A phenylalanine on a helix of the NAD/NADP transhydrogenase alpha subunit marked the site, where it lay enclosed by side chains from both chains of an antibody Fv. All structures and outcomes here were computed rather than measured, each effect coming from a comparison of predicted interfaces.

Target: MPAMNFIVCWPDGSKDICYSPSTAISNHLQTGHDYRVEEFVLLATRALDEASERVKAKFGYYCSSAMDQFAAITLKARQFSAEQTVIVESIHAAEA

Starting Fv: VH: QITLKESGPTLVKPTQTLTLTCTVSGFSLTHFLVHWIRQPPGKALEWLGVILSPREPRYNAAFMSRLTITKDNSKNQVVLTMNNMDPVDTATYYCARGLGWDGKFEYWGQGTLVTVSS VL: DIQMTQSPSSLSASVGDRVTITCKASQDISDELAWYQQKPGKAPKLLIYDASTRATGVPDRFSGSGYGTDFTFTISSLQPEDIATYFCQQDDEVPFTFGQGTKLEIK

Here is the predicted structure of the unmutated complex.
């Protein structure tokens, strides 16, 4: 299960390159789909938690990179109202 | 281009400490784990360990008492230290990167043969 | 620790033959099973991960299947460049463990 990047376009047009330590993100988010900010945060949180639990099952420790990404998404989302639109532009294997 | 390269001594005397450095390029040590794996001549590969974060190493219990793995994200380096080397520790030592936070080793260094002999 | 047992230890086959290698885990590892190819003097090359997923750039003649404890690796039509040792590895939990390998030769 490769690590993934997912590219998020926020309501103000800004884009973030987000990270997940595994493919779990693809089970929860779809590319090209319009999400409400509230819905996106919920789904991304579930996805990153699943990815982190997978790491814990293998190593006995949570993935710090998944937790950092979760915190960054949560912080960014506070700049917008729950009803505004977020788009997941792409999900692809991370190499860096 | 993703690369890993092991460096350090190739000959070590019994009881001495081995230090190997894995230097990586093309990816971030904050996003990917680098593991140490060895292969004694003609034998199966043995996973030695990994460092998840500065305070969270994971070691194979068979080596835990003499094994230390550290990393410096800014230098792109992961360092293996193994104390009290014995001739049975003669092996090719590899560093390898998973596909994610896993043990699916798509990228390997070329390996370095370490011989432990008087 | 999870033991990985491969069968056979060595195998001779002709170009064009179908080759099958098996791997048994000492406990349930779900699909957390990888297959590697290793040629003399070289680092291992990942061929298959998660029991059945081909790694990038790996030819279609290489395949894997299985779940739980019993896993199979197949080369559908053996090529001259496939002379190597093949081994399985589990990454369900640390320490990650490897099979002893199957040495494949062309007769």
């Amino acid at each position: 299960m490769p690590a993934m990047n997912f590219i998020v376009c926020w309501p103000d047009g800004s884009k973030d390159i987000c990270y997940s330590p595994s493919t779990a993100i693809s089970n929860h988010l779809q590319t090209g789909h319009d999400y409400r900010v509230e819905e996106f945060v919920l789904l991304a949180t579930r996805a990153l938690d699943e990815a982190s639990e997978r790491v814990k099952a293998k190593f006995g420790y949570y993935c710090s990179s998944a937790m950092d990404q979760f915190a960054a998404i949560t912080l960014k989302a506070r700049q917008f109202s729950a009803e505004q639109t977020v788009i997941v532009e792409s999900i692809h294997a991370a190499e860096a | 281009q993703i690369t890993l390269k092991e460096s350090g001594p190739t000959l070590v005397k019994p009881t001495q400490t081995l230090t190997l450095t894995c230097t990586v390029s093309g990816f971030s040590l904050t996003h990917f784990l680098v593991h140490w794996i060895r292969q004694p001549p003609g034998k199966a590969l043995e996973w030695l360990g990994v460092i998840l974060s500065p305070r969270e190493p994971r070691y194979n219990a068979a080596f835990m008492s003499r094994l230390t793995i550290t990393k410096d994200n800014s230098k792109n380096q992961v360092v293996l230290t193994m104390n009290n080397m014995d001739p049975v520790d003669t092996a090719t030592y590899y560093c390898a990167r998973g596909l994610g936070w896993d043990g699916k080793f798509e990228y390997w260094g070329q390996g370095t043969l370490v011989t432990v002999s008087s | 620790d999870i033991q990985m047992t491969q069968s056979p230890s060595s195998l001779s086959a002709s170009v064009g033959d179908r080759v099958t290698i098996t791997c048994k885990a000492s406990q349930d590892i779900s699909d957390e099973l990888a297959w590697y190819q290793q040629k003399p003097g070289k680092a291992p090359k990942l061929l298959i991960y998660d029991a059945s997923t081909r790694a990038t750039g790996v030819p279609d003649r290489f395949s894997g299947s299985g779940y739980g404890t019993d896993f199979t690796f197949t080369i559908s039509s053996l090529q001259p460049e496939d002379i190597a040792t093949y081994f399985c590895q589990q990454d369900d939990e640390v320490p990650f463990t490897f099979g002893q390998g199957t040495k494949l030769e062309i007769k």

Numbering runs sequentially along each chain rather than by an antibody scheme. Binder residues are labelled heavy or light; the rest belong to the target. Beside that phenylalanine, F59, lay K58 and Y61, and both ends of the target also touched the Fv. Each variant was built on the template, the best design so far.

## Variant 1

Heavy R58L replaced an arginine hydrogen-bonded to the backbone of F59 and G60, while heavy D102G removed a side chain resting against K58. The result was likely a far poorer binder than the template. No reliable complex emerged, and the two effects could not be separated.

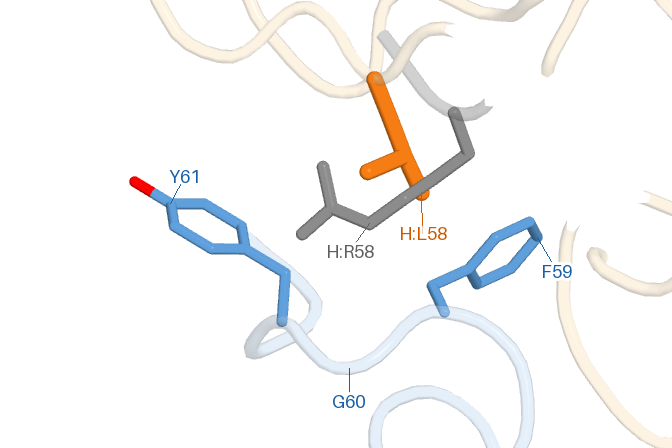
Heavy R58L near F59, G60 and Y61, with the old side chain gray, the new one orange and target residues blue. The close-ups each come from a single predicted structure, whose polar contacts are dashed; the text counts only contacts that most of the models share.

## Variant 2

Heavy G100M enlarged a glycine that grazed M1, P2, A3 and P21. Once it was introduced, predicted binding became much weaker. The model gave no dependable placement; perhaps methionine did not fit, or the loop needed glycine's flexibility.

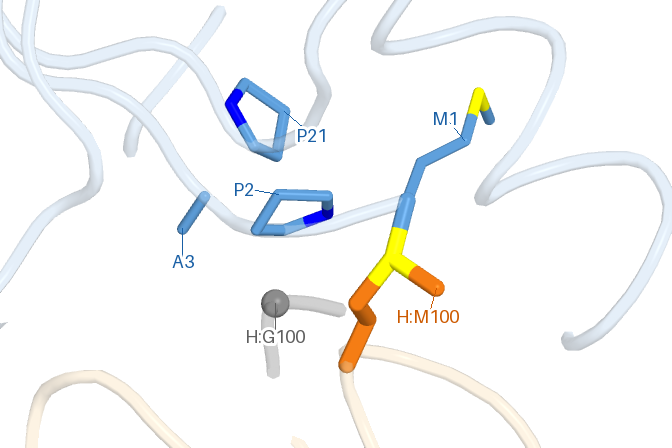
Heavy G100M near M1, P2, A3 and P21.

## Variant 3

Heavy L52K put a charge where leucine had lain against F59 and Y61. Predicted affinity was reduced. Lysine reached Y61, S64 and the Y62 backbone but left F59, suggesting that a new hydrogen bond did not repay the lost nonpolar contact.

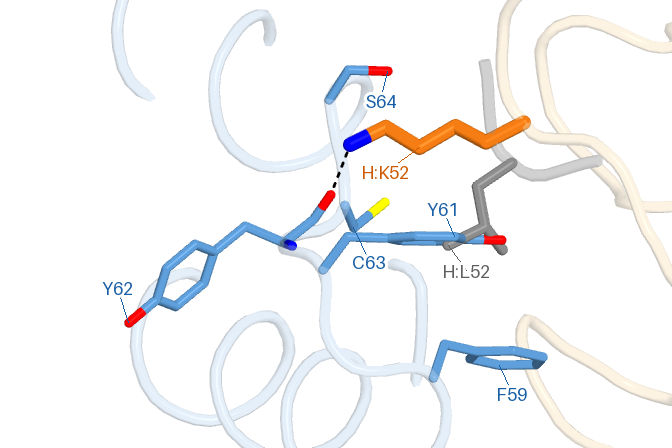
Heavy L52K with F59, Y61, Y62 and S64.

## Variant 4

Heavy F27M and heavy S28G changed residues that respectively rested on and grazed A96. Heavy D102E lengthened the acid against K58, and light D31S altered a residue without lasting target contact. With these applied, modelled binding was greatly reduced. The complex was too uncertain to reveal a cause.

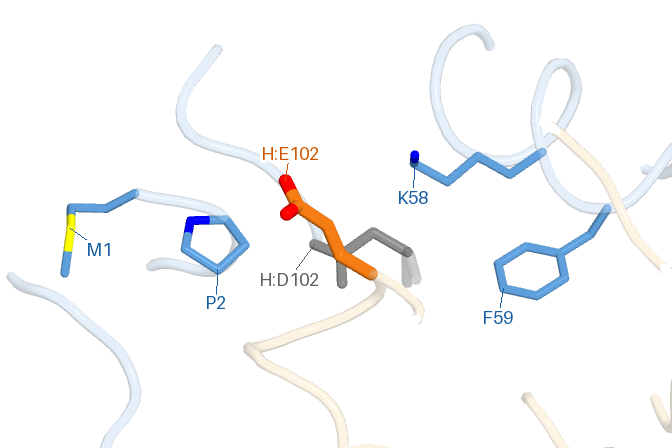
Heavy D102E with M1, P2, K58 and F59.

## Variant 5

Heavy L99I reshaped a CDR-H3 leucine that touched P2 and shared a backbone hydrogen bond with A3. This likely made a poorer binder. Isoleucine touched M1 and P2, but the A3 bond disappeared, as did contacts elsewhere with E95 and S65. Branching next to the backbone may have shifted the loop.

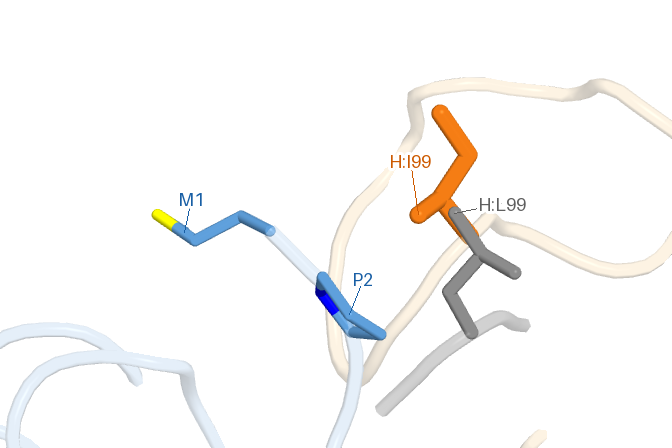
Heavy L99I beside M1 and P2.

## Variant 6

Heavy L99V shortened the same neighbour of P2 and A3. The Fv became a weaker binder in the prediction. Its position was unresolved, but valine branches as isoleucine does and may have imposed a similar strain.

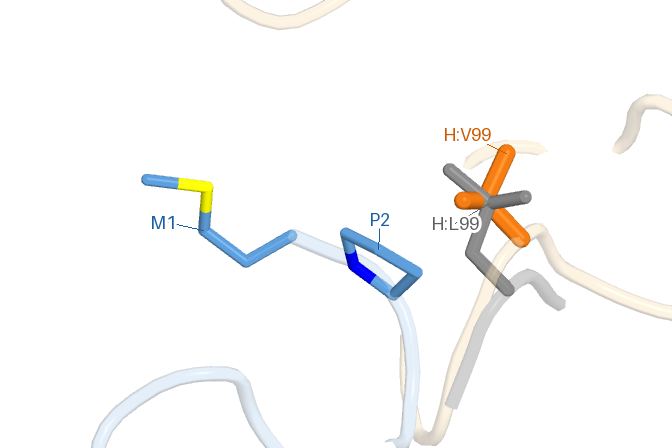
Heavy L99V beside M1 and P2.

## Variant 7

Heavy E56N exchanged an acid lying against Y61 for an amide. Predicted affinity was essentially unchanged, and the template stood. Asparagine kept the contact and added a hydrogen bond to Y61, perhaps merely replacing one made with water.

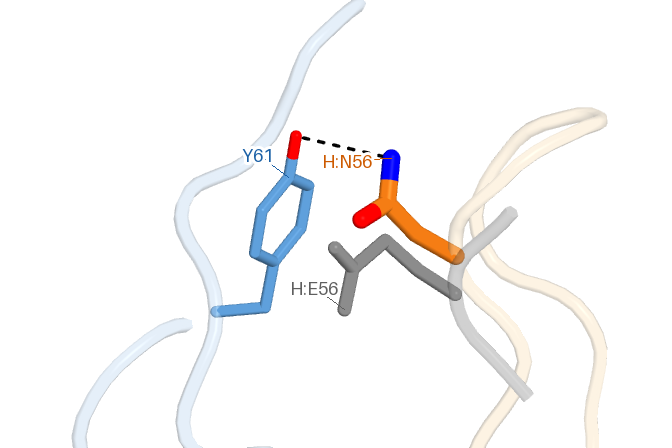
Heavy E56N beside Y61.

## Variant 8

Heavy H31R replaced a CDR-H1 histidine that contacted Y19 and bonded to the A96 backbone. Modelled binding was maintained, and the replacement was not kept. Arginine preserved those contacts, leaned on A96 and bonded to N5, gains possibly offset by the cost of ordering its long side chain.

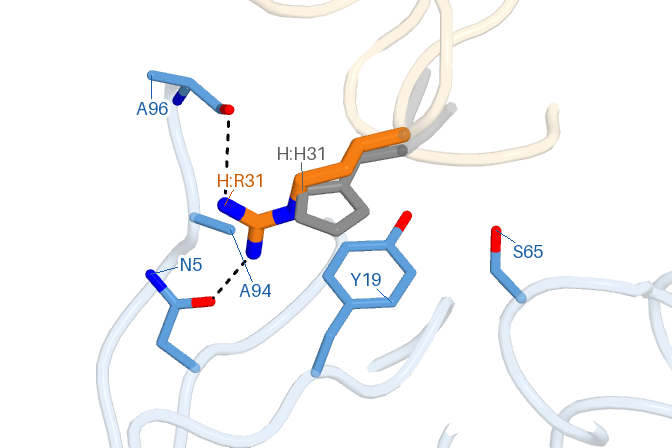
Heavy H31R with N5, Y19 and A96.

## Variant 9

Heavy S28M, L52F, L99M and W101Y came together. The serine had grazed A96, the first leucine met F59 and Y61, the second P2 and A3, and the tryptophan P21, V55 and C63. The variant was likely on par with the template and was set aside. Phenylalanine covered V55, F59 and C63, and tyrosine bonded to S65, but neither methionine engaged firmly. Gains and losses may have cancelled.

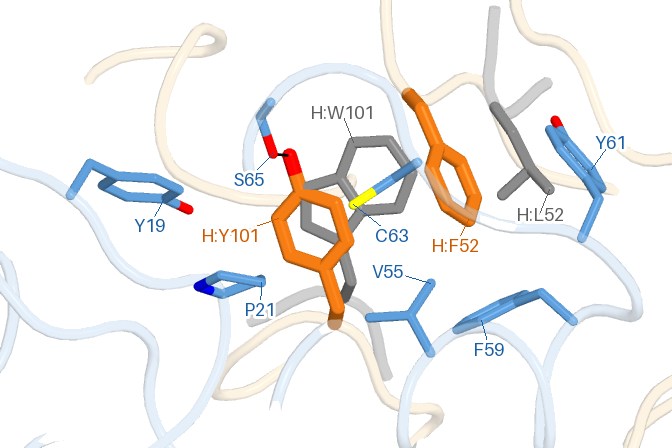
Heavy W101Y and heavy L52F with P21, V55, F59, C63 and S65.

## Variant 10

Heavy E56R changed the neighbour of Y61, and heavy W101Y the ring against P21, V55 and C63. Light S30G altered a residue without steady contact, and light E93R one that brushed A57 and K58. The Fv became a tighter predicted binder and the new template.

Heavy R56 bonded to the Y62 backbone, and the heavy P57 backbone to Y61. Heavy Y101 kept the ring's packing, trading a backbone bond to P21 for a bond to S65. This variant alone could not apportion the credit.

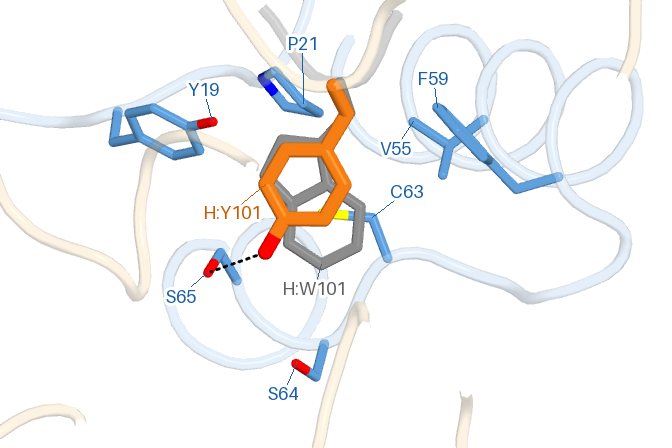
Heavy W101Y with P21, V55, C63 and S65.

## Variant 11

Heavy G98D added an acid at a CDR-H3 position lacking steady target contact. Predicted affinity improved greatly, and the replacement was carried forward. Aspartate only grazed F59, but heavy D102 now engaged M1 and heavy H31 bonded to A96, while the bonds to Y62 and from heavy Y101 to S65 lapsed. The benefit was probably indirect, through the loop's shape.

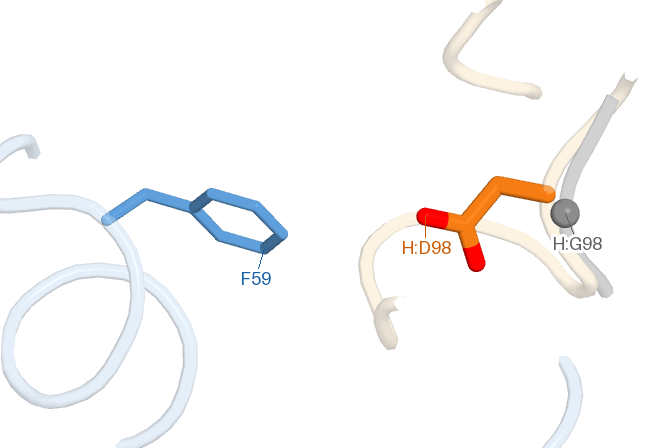
Heavy G98D near F59.

## Variant 12

Heavy H31Y, R56V, R97N and D102W were combined. The histidine had contacted Y19 and A96, the arginines Y61 and (faintly) E95, and the aspartate M1, with salt bridges to R54 and K58. With these applied, computed binding fell sharply. The salt bridges and the hydrogen bonds to M1 and A96 vanished, a plausible cause, though no replacement was isolated.

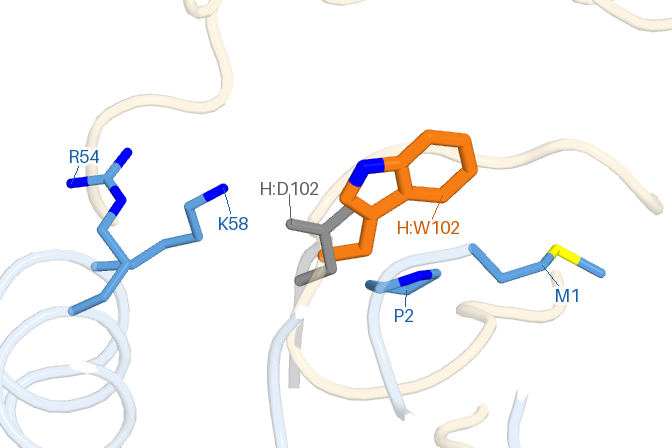
Heavy D102W with M1, P2, R54 and K58.

## Variant 13

Heavy R55F replaced an arginine that brushed Y61, and light F96V shrank a ring lying against K58 and F59. The pair likely made a better binder and entered the template. Phenylalanine still only brushed Y61 and valine made no steady contact, so the contacts did not explain the gain.

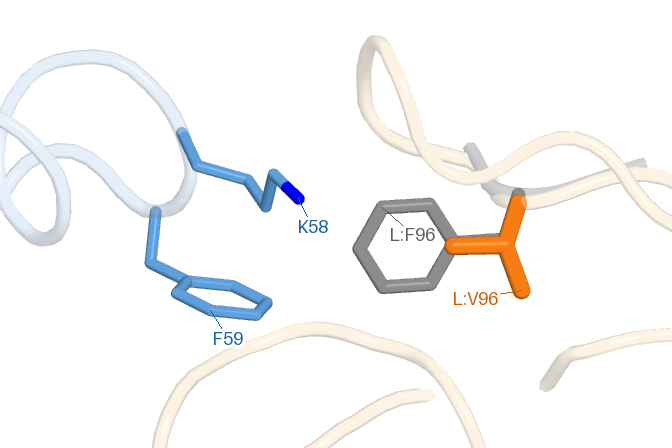
Light F96V near K58 and F59.

## Variant 14

Heavy Y101W restored the larger ring against P21, V55 and C63, while heavy D102T removed the acid engaging M1, R54 and K58. Predicted binding became far weaker. Tryptophan kept the packing and bonded to Y19, but threonine retained only the backbone bond to K58, and light E32 lost its salt bridge to R54. Lost charge pairing probably contributed.

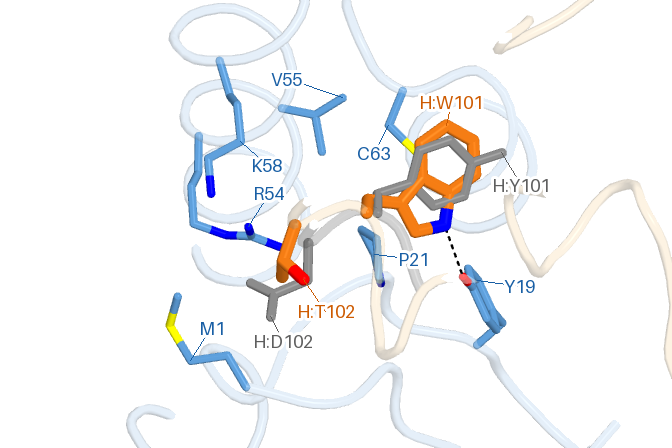
Heavy Y101W and heavy D102T with M1, Y19, P21, R54 and K58.

## Variant 15

Light D91N neutralised a CDR-L3 aspartate that held K58 by a salt bridge and a backbone hydrogen bond. Predicted affinity was greatly reduced. Asparagine kept only the backbone bond, and bonds elsewhere to M1 and A96 were lost. Because the two side chains are so alike in shape, charge was the likely requirement.

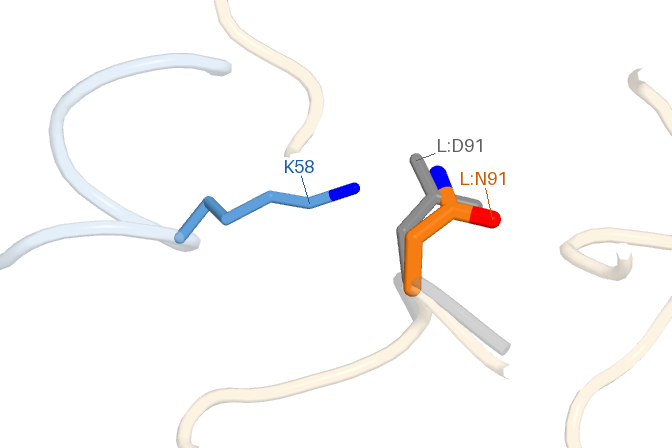
Light D91N beside K58.

## Variant 16

Heavy Y101W, alone this time, enlarged the ring against P21, V55 and C63. With it applied, modelled binding was reduced. Tryptophan kept those contacts and bonded to Y19, but heavy D102 lost its M1 packing and its salt bridge to K58. The bulkier ring may have displaced its neighbour.

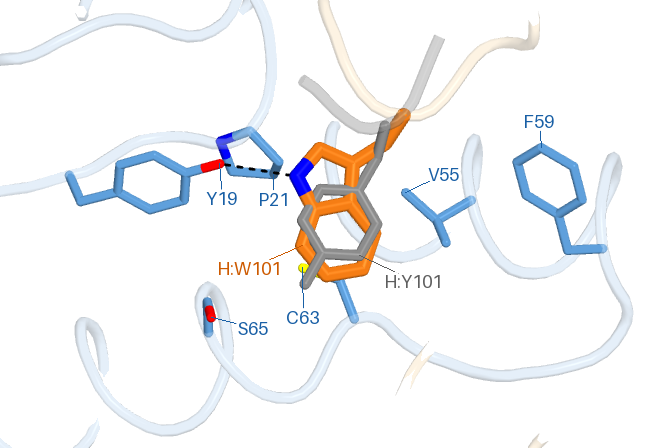
Heavy Y101W with Y19, P21, V55 and C63.

## Variant 17

Heavy R56S shortened the arginine resting on Y61. The variant was likely on par with the template and was not adopted. Serine still touched Y61, suggesting that this contact needed neither length nor charge.

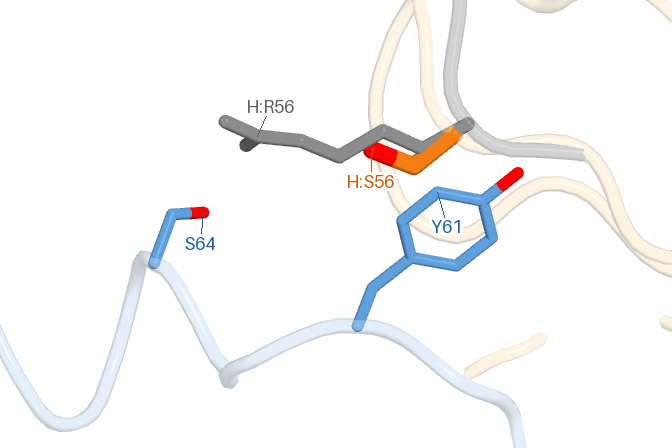
Heavy R56S near Y61 and S64.

## The resulting design

Variant 13 was the best overall, with a confidently modelled interface and predicted binding far better than at the start. It carried heavy R55F, E56R, G98D and W101Y, with light S30G, E93R and F96V.

Final Fv: VH: QITLKESGPTLVKPTQTLTLTCTVSGFSLTHFLVHWIRQPPGKALEWLGVILSPFRPRYNAAFMSRLTITKDNSKNQVVLTMNNMDPVDTATYYCARDLGYDGKFEYWGQGTLVTVSS VL: DIQMTQSPSSLSASVGDRVTITCKASQDIGDELAWYQQKPGKAPKLLIYDASTRATGVPDRFSGSGYGTDFTFTISSLQPEDIATYFCQQDDRVPVTFGQGTKLEIK

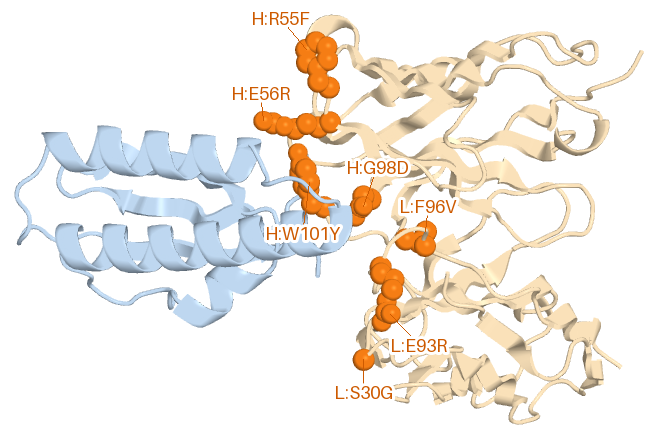
The final complex, with the target pale blue, the binder pale orange and side chains that differ from the start as orange spheres.

The predictions favored acids around K58 and R54: most clearly light D91, alongside heavy D102 and light E32. Every variant that replaced heavy D102 fared much worse, although each carried other changes. Around F59 they favored a largely nonpolar cradle of heavy L33, H35, V50 and L52 with light V94. In CDR-H3 they preferred aspartate at heavy 98, leucine at heavy 99, glycine at heavy 100, and tyrosine over tryptophan at heavy 101. Heavy 56 tolerated varied side chains, and heavy 31 accepted arginine.

The predictions argued against neutralising the acids facing K58, placing lysine at heavy 52, branching heavy 99 next to the backbone, or adding bulk at heavy 100. An extra hydrogen bond was not in itself enough to improve predicted binding.